Side-chain replacements in a nanobody against a DUF6916 domain-containing protein

The target was a DUF6916 domain-containing protein from Gammaproteobacteria, possibly a single domain of it.

Target sequence: MDSYNFRNLTSIIGEKITVTDKQGNQVQLTLSSVTKNKIDGEQWEAFTASYIGSDGFHIPQGTYSFKHELFGEKQLFLVPNSQTSYETVVTRERANLAEA

Starting nanobody, numbered sequentially along the chain: QVQLQESGGGLVQAGGSLRLSCAASGRNVREYIIGWFRQAPGKEREFVAAVFLLSDFTYNADSVKGRFTISRDNAKNTVSLQMNSLKPEDTAVYYCAAGRGLRRLLRNPAYWGQGTQVTVSS

The two are predicted to dock like this:
Amino acid sequence: MDSYNFRNLTSIIGEKITVTDKQGNQVQLTLSSVTKNKIDGEQWEAFTASYIGSDGFHIPQGTYSFKHELFGEKQLFLVPNSQTSYETVVTRERANLAEA
Amino acid sequence: QVQLQESGGGLVQAGGSLRLSCAASGRNVREYIIGWFRQAPGKEREFVAAVFLLSDFTYNADSVKGRFTISRDNAKNTVSLQMNSLKPEDTAVYYCAAGRGLRRLLRNPAYWGQGTQVTVSS
């Protein structure tokens, strides 16, 4: 079970997440919302997490390390929506424990 | 430090409506989740609803779903609770509260307001 999931992220809305590039540069983003996507259901886990940064930096589109004590470290593709807002999208097939 | 001041409480008939407001002030106040709790006489304080000032995120207790709507005014750092279809069971002191993140608001808010009385008569 991946700890970067809808329930865990919802519980930490309003907390800061450390985002690190491959050169080791770090910024903090605030998790601002988490929304289930249309495909989310019994077979798919699908959600979008929205993040807010600051005017002091801008993160170009790309894959970065996201760290927080609740989910540890996760490599995520980040898409800017504005100078200070960003999103990540997760879509993954659920493991159906009743069938396994 | 964050300060929270509730207003809008009062007496209302069952089936009626009331709108509570929470004015929030202080350093970095927009980084907090702000929400409402209530405490009826002889009962434990219970969570009602929460909102994040920096987003459209809201979170409501099951007991008030469909009847209460929480909203925010970013320009004034004000949170409102619209209470519709009120029942005598909604009678309580309503408190505004603030926490760093949703889990902290729900478990142990860092700041509380003084409370505002809501009384619903039958």
């Amino acid at each position: 079970m991946d700890s970067y999931n809808f329930r865990n992220l919802t519980s930490i809305i309003g907390e800061k997440i450390t985002v690190t590039d491959k050169q080791g540069n770090q910024v903090q983003l605030t998790l601002s919302s988490v929304t289930k996507n249309k495909i989310d259901g019994e077979q798919w886990e699908a959600f979008t997490a929205s993040y807010i940064g600051s005017d002091g930096f801008h993160i170009p589109q790309g894959t970065y390390s996201f760290k927080h004590e609740l989910f540890g470290e996760k490599q995520l593709f980040l898409v800017p929506n504005s100078q200070t807002s960003y999103e990540t999208v997760v879509t993954r097939e659920r493991a159906n424990l009743a069938e396994a | 430090q964050v300060q929270l001041q509730e207003s809008g409480g009062g007496l209302v008939q069952a089936g009626g409506s009331l709108r509570l407001s929470c004015a929030a002030s202080g350093r970095n106040v927009r980084e907090y989740i702000i929400g409402w709790f209530r405490q009826a006489p002889g009962k434990e304080r219970e969570f009602v609803a929460a909102v994040f000032l920096l987003s459209d995120f809201t979170y409501n207790a099951d007991s008030v779903k469909g009847r209460f709507t929480i909203s925010r005014d970013n320009a004034k750092n004000t949170v409102s609770l619209q209470m519709n279809s009120l029942k005598p069971e909604d009678t309580a002191v309503y408190y505004c509260a603030a926490g760093r993140g949703l889990r902290r608001l729900l478990r142990n808010p860092a700041y509380w307001g003084q409370g505002t009385q809501v009384t619903v008569s039958s």

Nothing here was measured; all structures and binding outcomes are computed predictions.

The first design carried N28D, and computed binding was essentially unchanged. Neither Asn28 nor Asp28, in the nanobody's CDR1, made a steady contact with the target, so the starting sequence remained the working design.

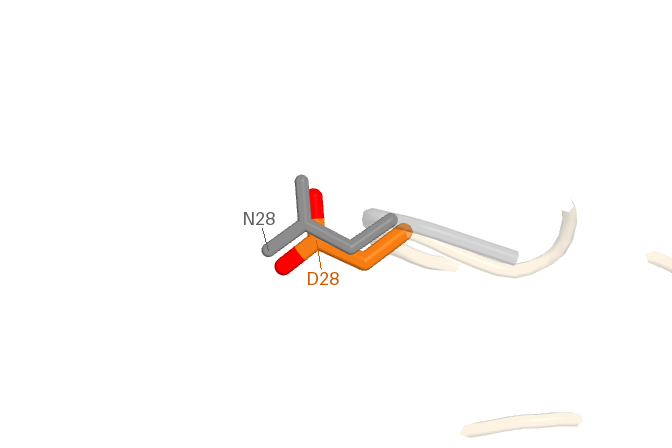
N28D, with no target residue near enough to draw; in all close-ups the old side chain is gray, the new one orange and target residues blue. Dashes in these pictures mark polar contacts in a single prediction; some don't hold up in repeat predictions, and the text doesn't count them.

With R100Y in CDR3, the nanobody was predicted to bind better. Arg100 had only grazed the target's Glu15, whereas Tyr100 lay against it and formed a hydrogen bond to the backbone of the target's Lys16. A flat ring with a polar tip probably suited this strand better than a flexible, charged chain. Tyr100 entered the working design.

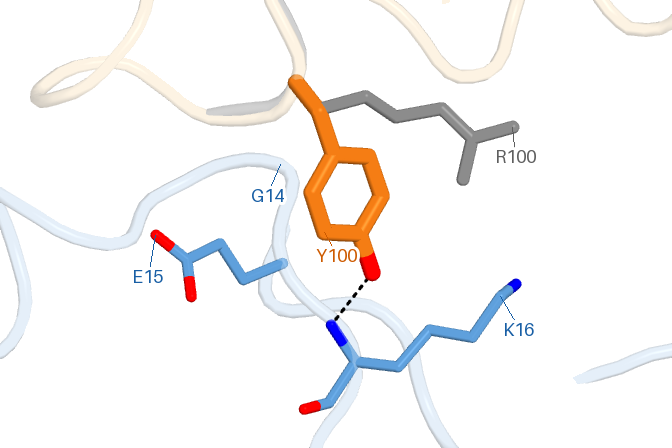
R100Y beside target residues Gly14, Glu15 and Lys16.

Combining F57P and R103N gave a large predicted loss, and the complex could not be modelled with confidence. Phe57 in CDR2 had covered the target's Thr10 and Ile13. Arg103 in CDR3 had shared a backbone hydrogen bond with the target's Ser11, rested against Ser11 and Ile12, and formed salt bridges with Glu15 and Glu69. Losing either the aromatic cover or the positive charge could have been responsible, and neither replacement was kept.

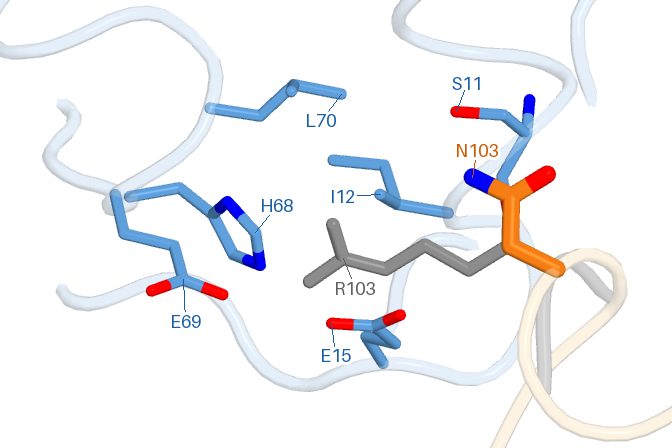
R103N laid onto the working design's pose, near target residues Ser11, Ile12, Glu15 and Glu69.

R103Y alone sent computed binding sharply down and was discarded. Tyr103 preserved the backbone hydrogen bond and the packing at the target's Ser11, but lost the contact with Ile12 and the salt bridges to Glu15 and Glu69. This suggested that the main-chain link was insufficient without a long, positively charged side chain reaching the glutamates.

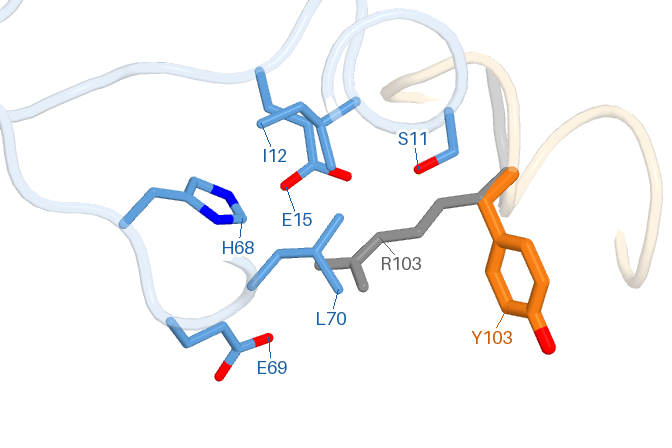
R103Y among target residues Ser11, Ile12, Glu15 and Glu69.

The design pairing S55Y with R103F was predicted to bind far worse, with no reliable placement on the target, and was dropped. Ser55 in CDR2 had sat against the target's Ser32 and hydrogen-bonded to its backbone, where a tyrosine might not fit. However, phenylalanine at 103 could not form salt bridges either, which may have been enough to explain the result.

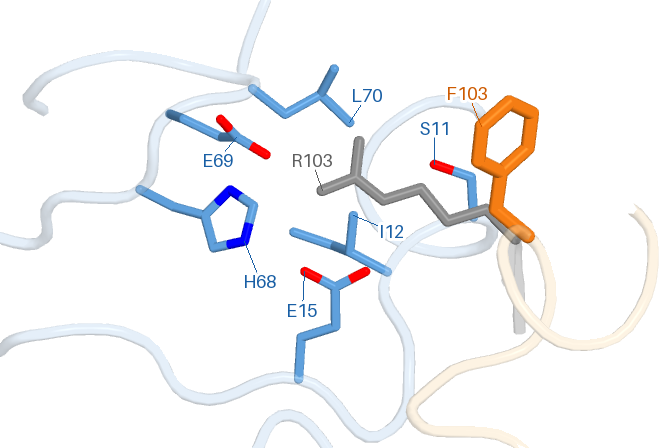
R103F superimposed on the working design's pose, near target residues Ser11, Ile12, Glu15 and Glu69.

The modelled interface improved with F52Y and L53W, both in CDR2. In the working design, Phe52 had contacted the target's Gly14, Thr30 and Ser32; Tyr52 kept Gly14 and Ser32 but exchanged Thr30 for Ile13, a nonpolar partner well suited to a ring. Neither Leu53 nor Trp53 engaged the target steadily. The contacts pointed to position 52, although the replacements were not tested separately. Both were carried forward.

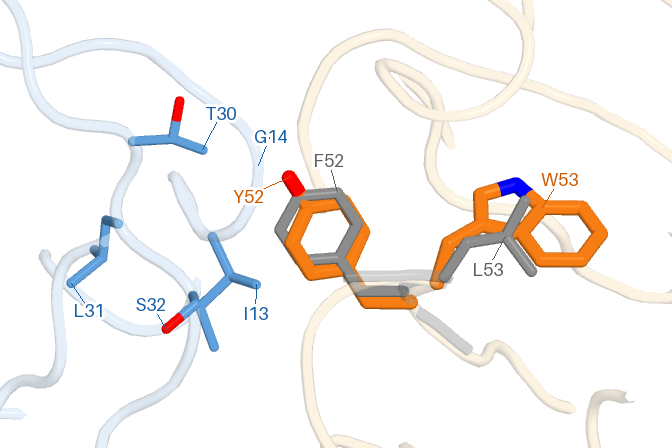
F52Y and L53W near target residues Ile13, Gly14, Thr30 and Ser32.

For Y52R together with R103D, computed binding fell steeply and no trustworthy complex emerged. The former removed the ring lying over the target's Ile13, Gly14 and Ser32. The latter put a negative charge where arginine had paired with the target's Glu15 and Glu69, probably turning attraction into repulsion. The working design stayed as it was.

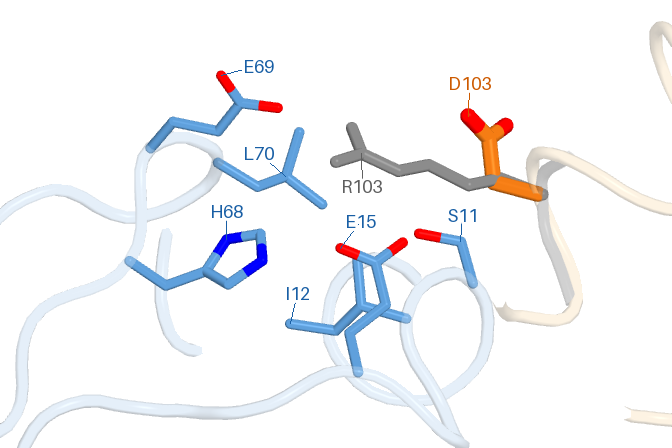
R103D placed on the working design's pose, near target residues Ser11, Ile12, Glu15 and Glu69.

R107E in CDR3 produced a predicted loss and was not retained. Neither Arg107 nor Glu107 had a stable target contact, so the contacts did not explain it. Reversing a charge on the loop that faced the target's glutamates may have weakened longer-range attraction.

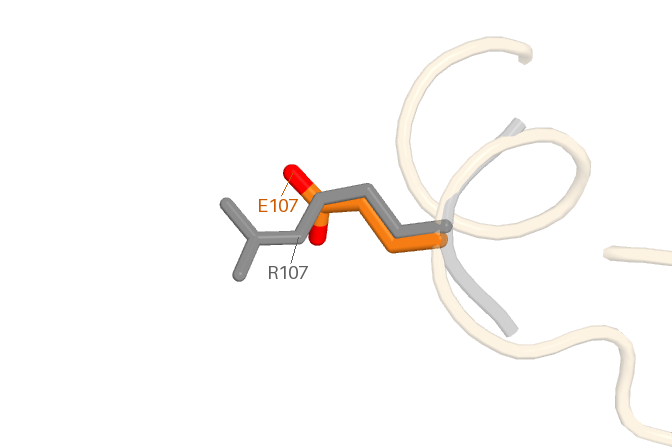
R107E, with no target residue close enough to be drawn.

I33L in CDR1 and L106I in CDR3 together raised computed binding. Leu33 met the target's Ile13 just as Ile33 had, and position 106 had no lasting target contact before or after. Both replacements moved a branch point while preserving size and hydrophobicity. A subtle change in fit was plausible, but the contacts at these positions did not account for the gain. Both joined the working design.

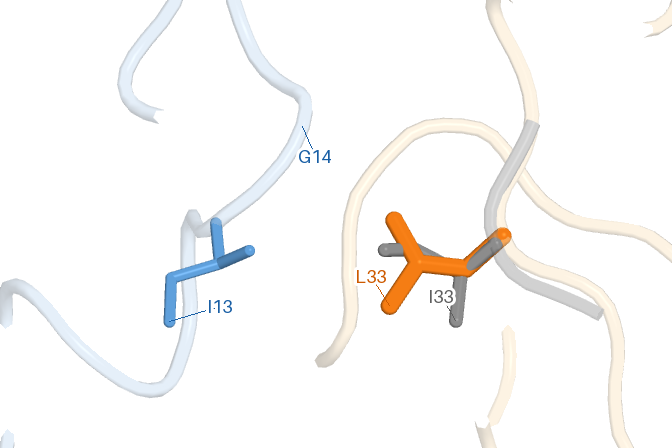
I33L next to target residues Ile13 and Gly14.

With Y52W and L102Y, the modelled interface deteriorated severely and the binding pose became uncertain. Tyr52 had covered the target's Ile13, Gly14 and Ser32. Leu102 in CDR3 had nestled against Thr10 and Ser11, at the target's short helix, with backbone hydrogen bonds to Ser11 and Ile13. Either larger side chain may have crowded these close contacts, and the pair was set aside.

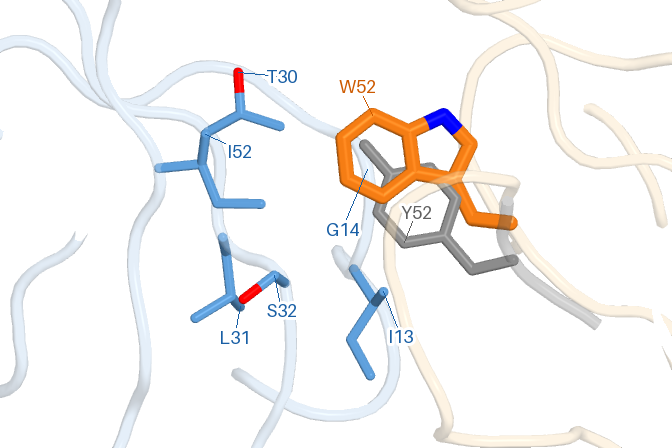
Y52W with target residues Ile13, Gly14, Thr30 and Ser32.

A design carrying L33F and Y52A was also predicted to bind far worse, lacked a dependable pose and was not adopted. The nanobody's Leu33 and Tyr52 had both leaned on the target's Ile13. Enlarging one while cutting the other to a methyl group evidently did not preserve that fit, though the share of each was unknown.

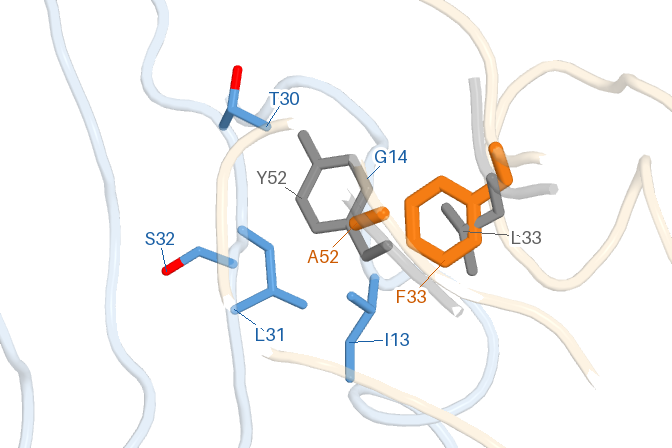
Y52A and L33F near target residues Ile13, Gly14, Thr30 and Ser32.

R103G with R104H brought a large predicted loss, leaving the nanobody without a well-defined position on the target. Both CDR3 arginines had formed salt bridges with the target's Glu15, and Arg103 had also reached Glu69. Glycine has no side chain and histidine is mostly uncharged at neutral pH, so the acidic patch probably lost its partners. The arginines were kept.

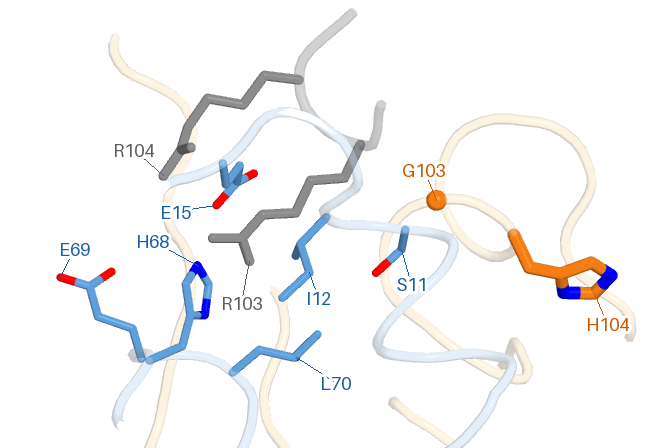
R103G and R104H beside target residues Ser11, Ile12, Glu15 and Glu69.

Computed binding went far down with Y100T and L102P, and no credible complex was obtained. Threonine was probably too short to reproduce the contacts of Tyr100 with the target's Glu15 and Lys16. Proline lacks an amide hydrogen and restricts the main chain, which could have disrupted the backbone bonding of Leu102 to the target's Ser11 and Ile13. Neither was taken forward.

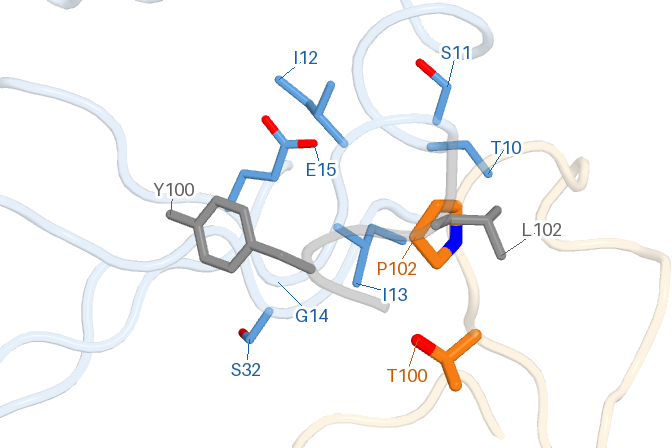
L102P and Y100T along target residues Thr10 to Glu15.

The combination of L33R and L102M was predicted to bind much worse and gave no settled pose, so the working design stood. Arginine introduced a charge where Leu33 had met the target's nonpolar Ile13. Methionine was a milder change, but lacked the branched shape that Leu102 had presented to the target's Thr10 and Ser11. Their effects could not be separated.

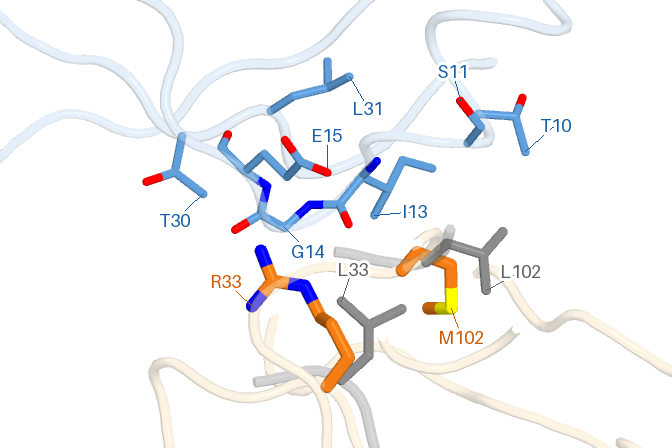
L102M and L33R overlaid on the working design's pose, near target residues Thr10, Ser11 and Ile13.

G101A in CDR3 lowered computed binding and was not kept. Gly101 had lightly brushed the target's Ser11, Ile13, Gly14 and Glu15. Ala101 pressed against Glu15, but neighbouring interactions disappeared: the hydrogen bond from Tyr100 to the target's Lys16, the backbone bond from Leu102 to Ser11, and the salt bridge from Arg104 to Glu15. Even a methyl group appeared sufficient to shift the loop.

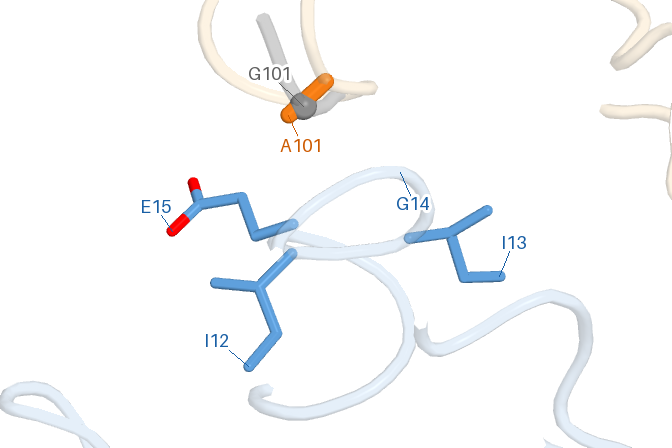
G101A facing target residues Ile12, Ile13, Gly14 and Glu15.

G101V with L102V caused a large predicted loss, and the complex could no longer be placed reliably. Valine added more bulk than alanine where Gly101 had approached the target closely, and at 102 it shortened the side chain serving the target's Thr10 and Ser11. The result was consistent with a need for glycine at 101, although it did not isolate that position. The pair was discarded.

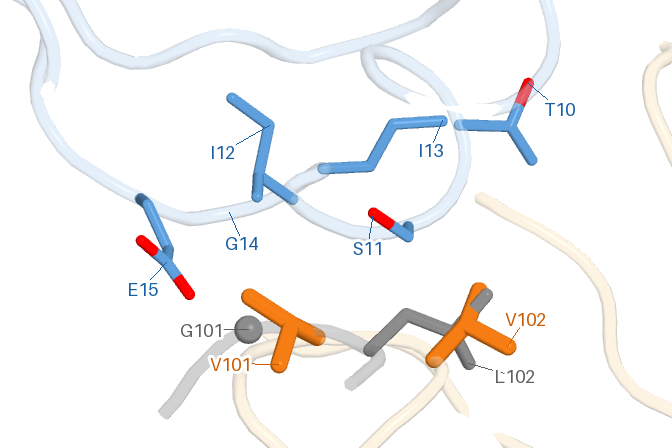
G101V and L102V along target residues Thr10 to Glu15.

The best design overall therefore carried I33L, F52Y, L53W, R100Y and L106I. It was predicted to bind far better than the starting nanobody, and its interface was modelled with confidence.

Final sequence: QVQLQESGGGLVQAGGSLRLSCAASGRNVREYLIGWFRQAPGKEREFVAAVYWLSDFTYNADSVKGRFTISRDNAKNTVSLQMNSLKPEDTAVYYCAAGYGLRRLIRNPAYWGQGTQVTVSS

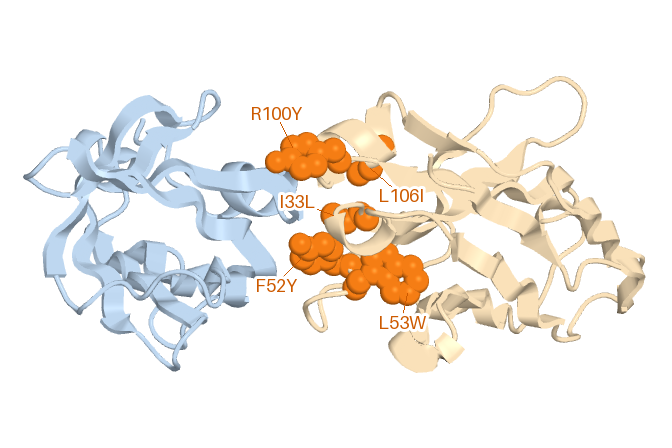
The whole final complex, with the target pale blue, the nanobody pale orange and side chains differing from the start as orange spheres.

The predictions favored a binder that followed the target closely from Thr10 to Lys16. In CDR3, this meant tyrosine at 100 for the target's Glu15 and Lys16, glycine at 101 for close approach, leucine at 102 with its backbone available for hydrogen bonding, and arginines at 103 and 104 for the acidic patch of Glu15 and Glu69. The target's Ile13 was surrounded by an aliphatic side chain at nanobody position 33 and aromatic rings at 52 and 57. The nanobody's Leu54 met the target's Ile52, and its small, polar Ser55 bonded to the backbone of the target's Ser32.

The clearest changes to avoid, each predicted to weaken binding on its own, were trading Arg103 for an uncharged ring, adding a side chain at 101 and reversing the charge at 107. The predictions also disfavored proline at 57 or 102, charge beside the target's Ile13 and marked size changes at 33, 52 or 102, although that evidence came only from paired replacements.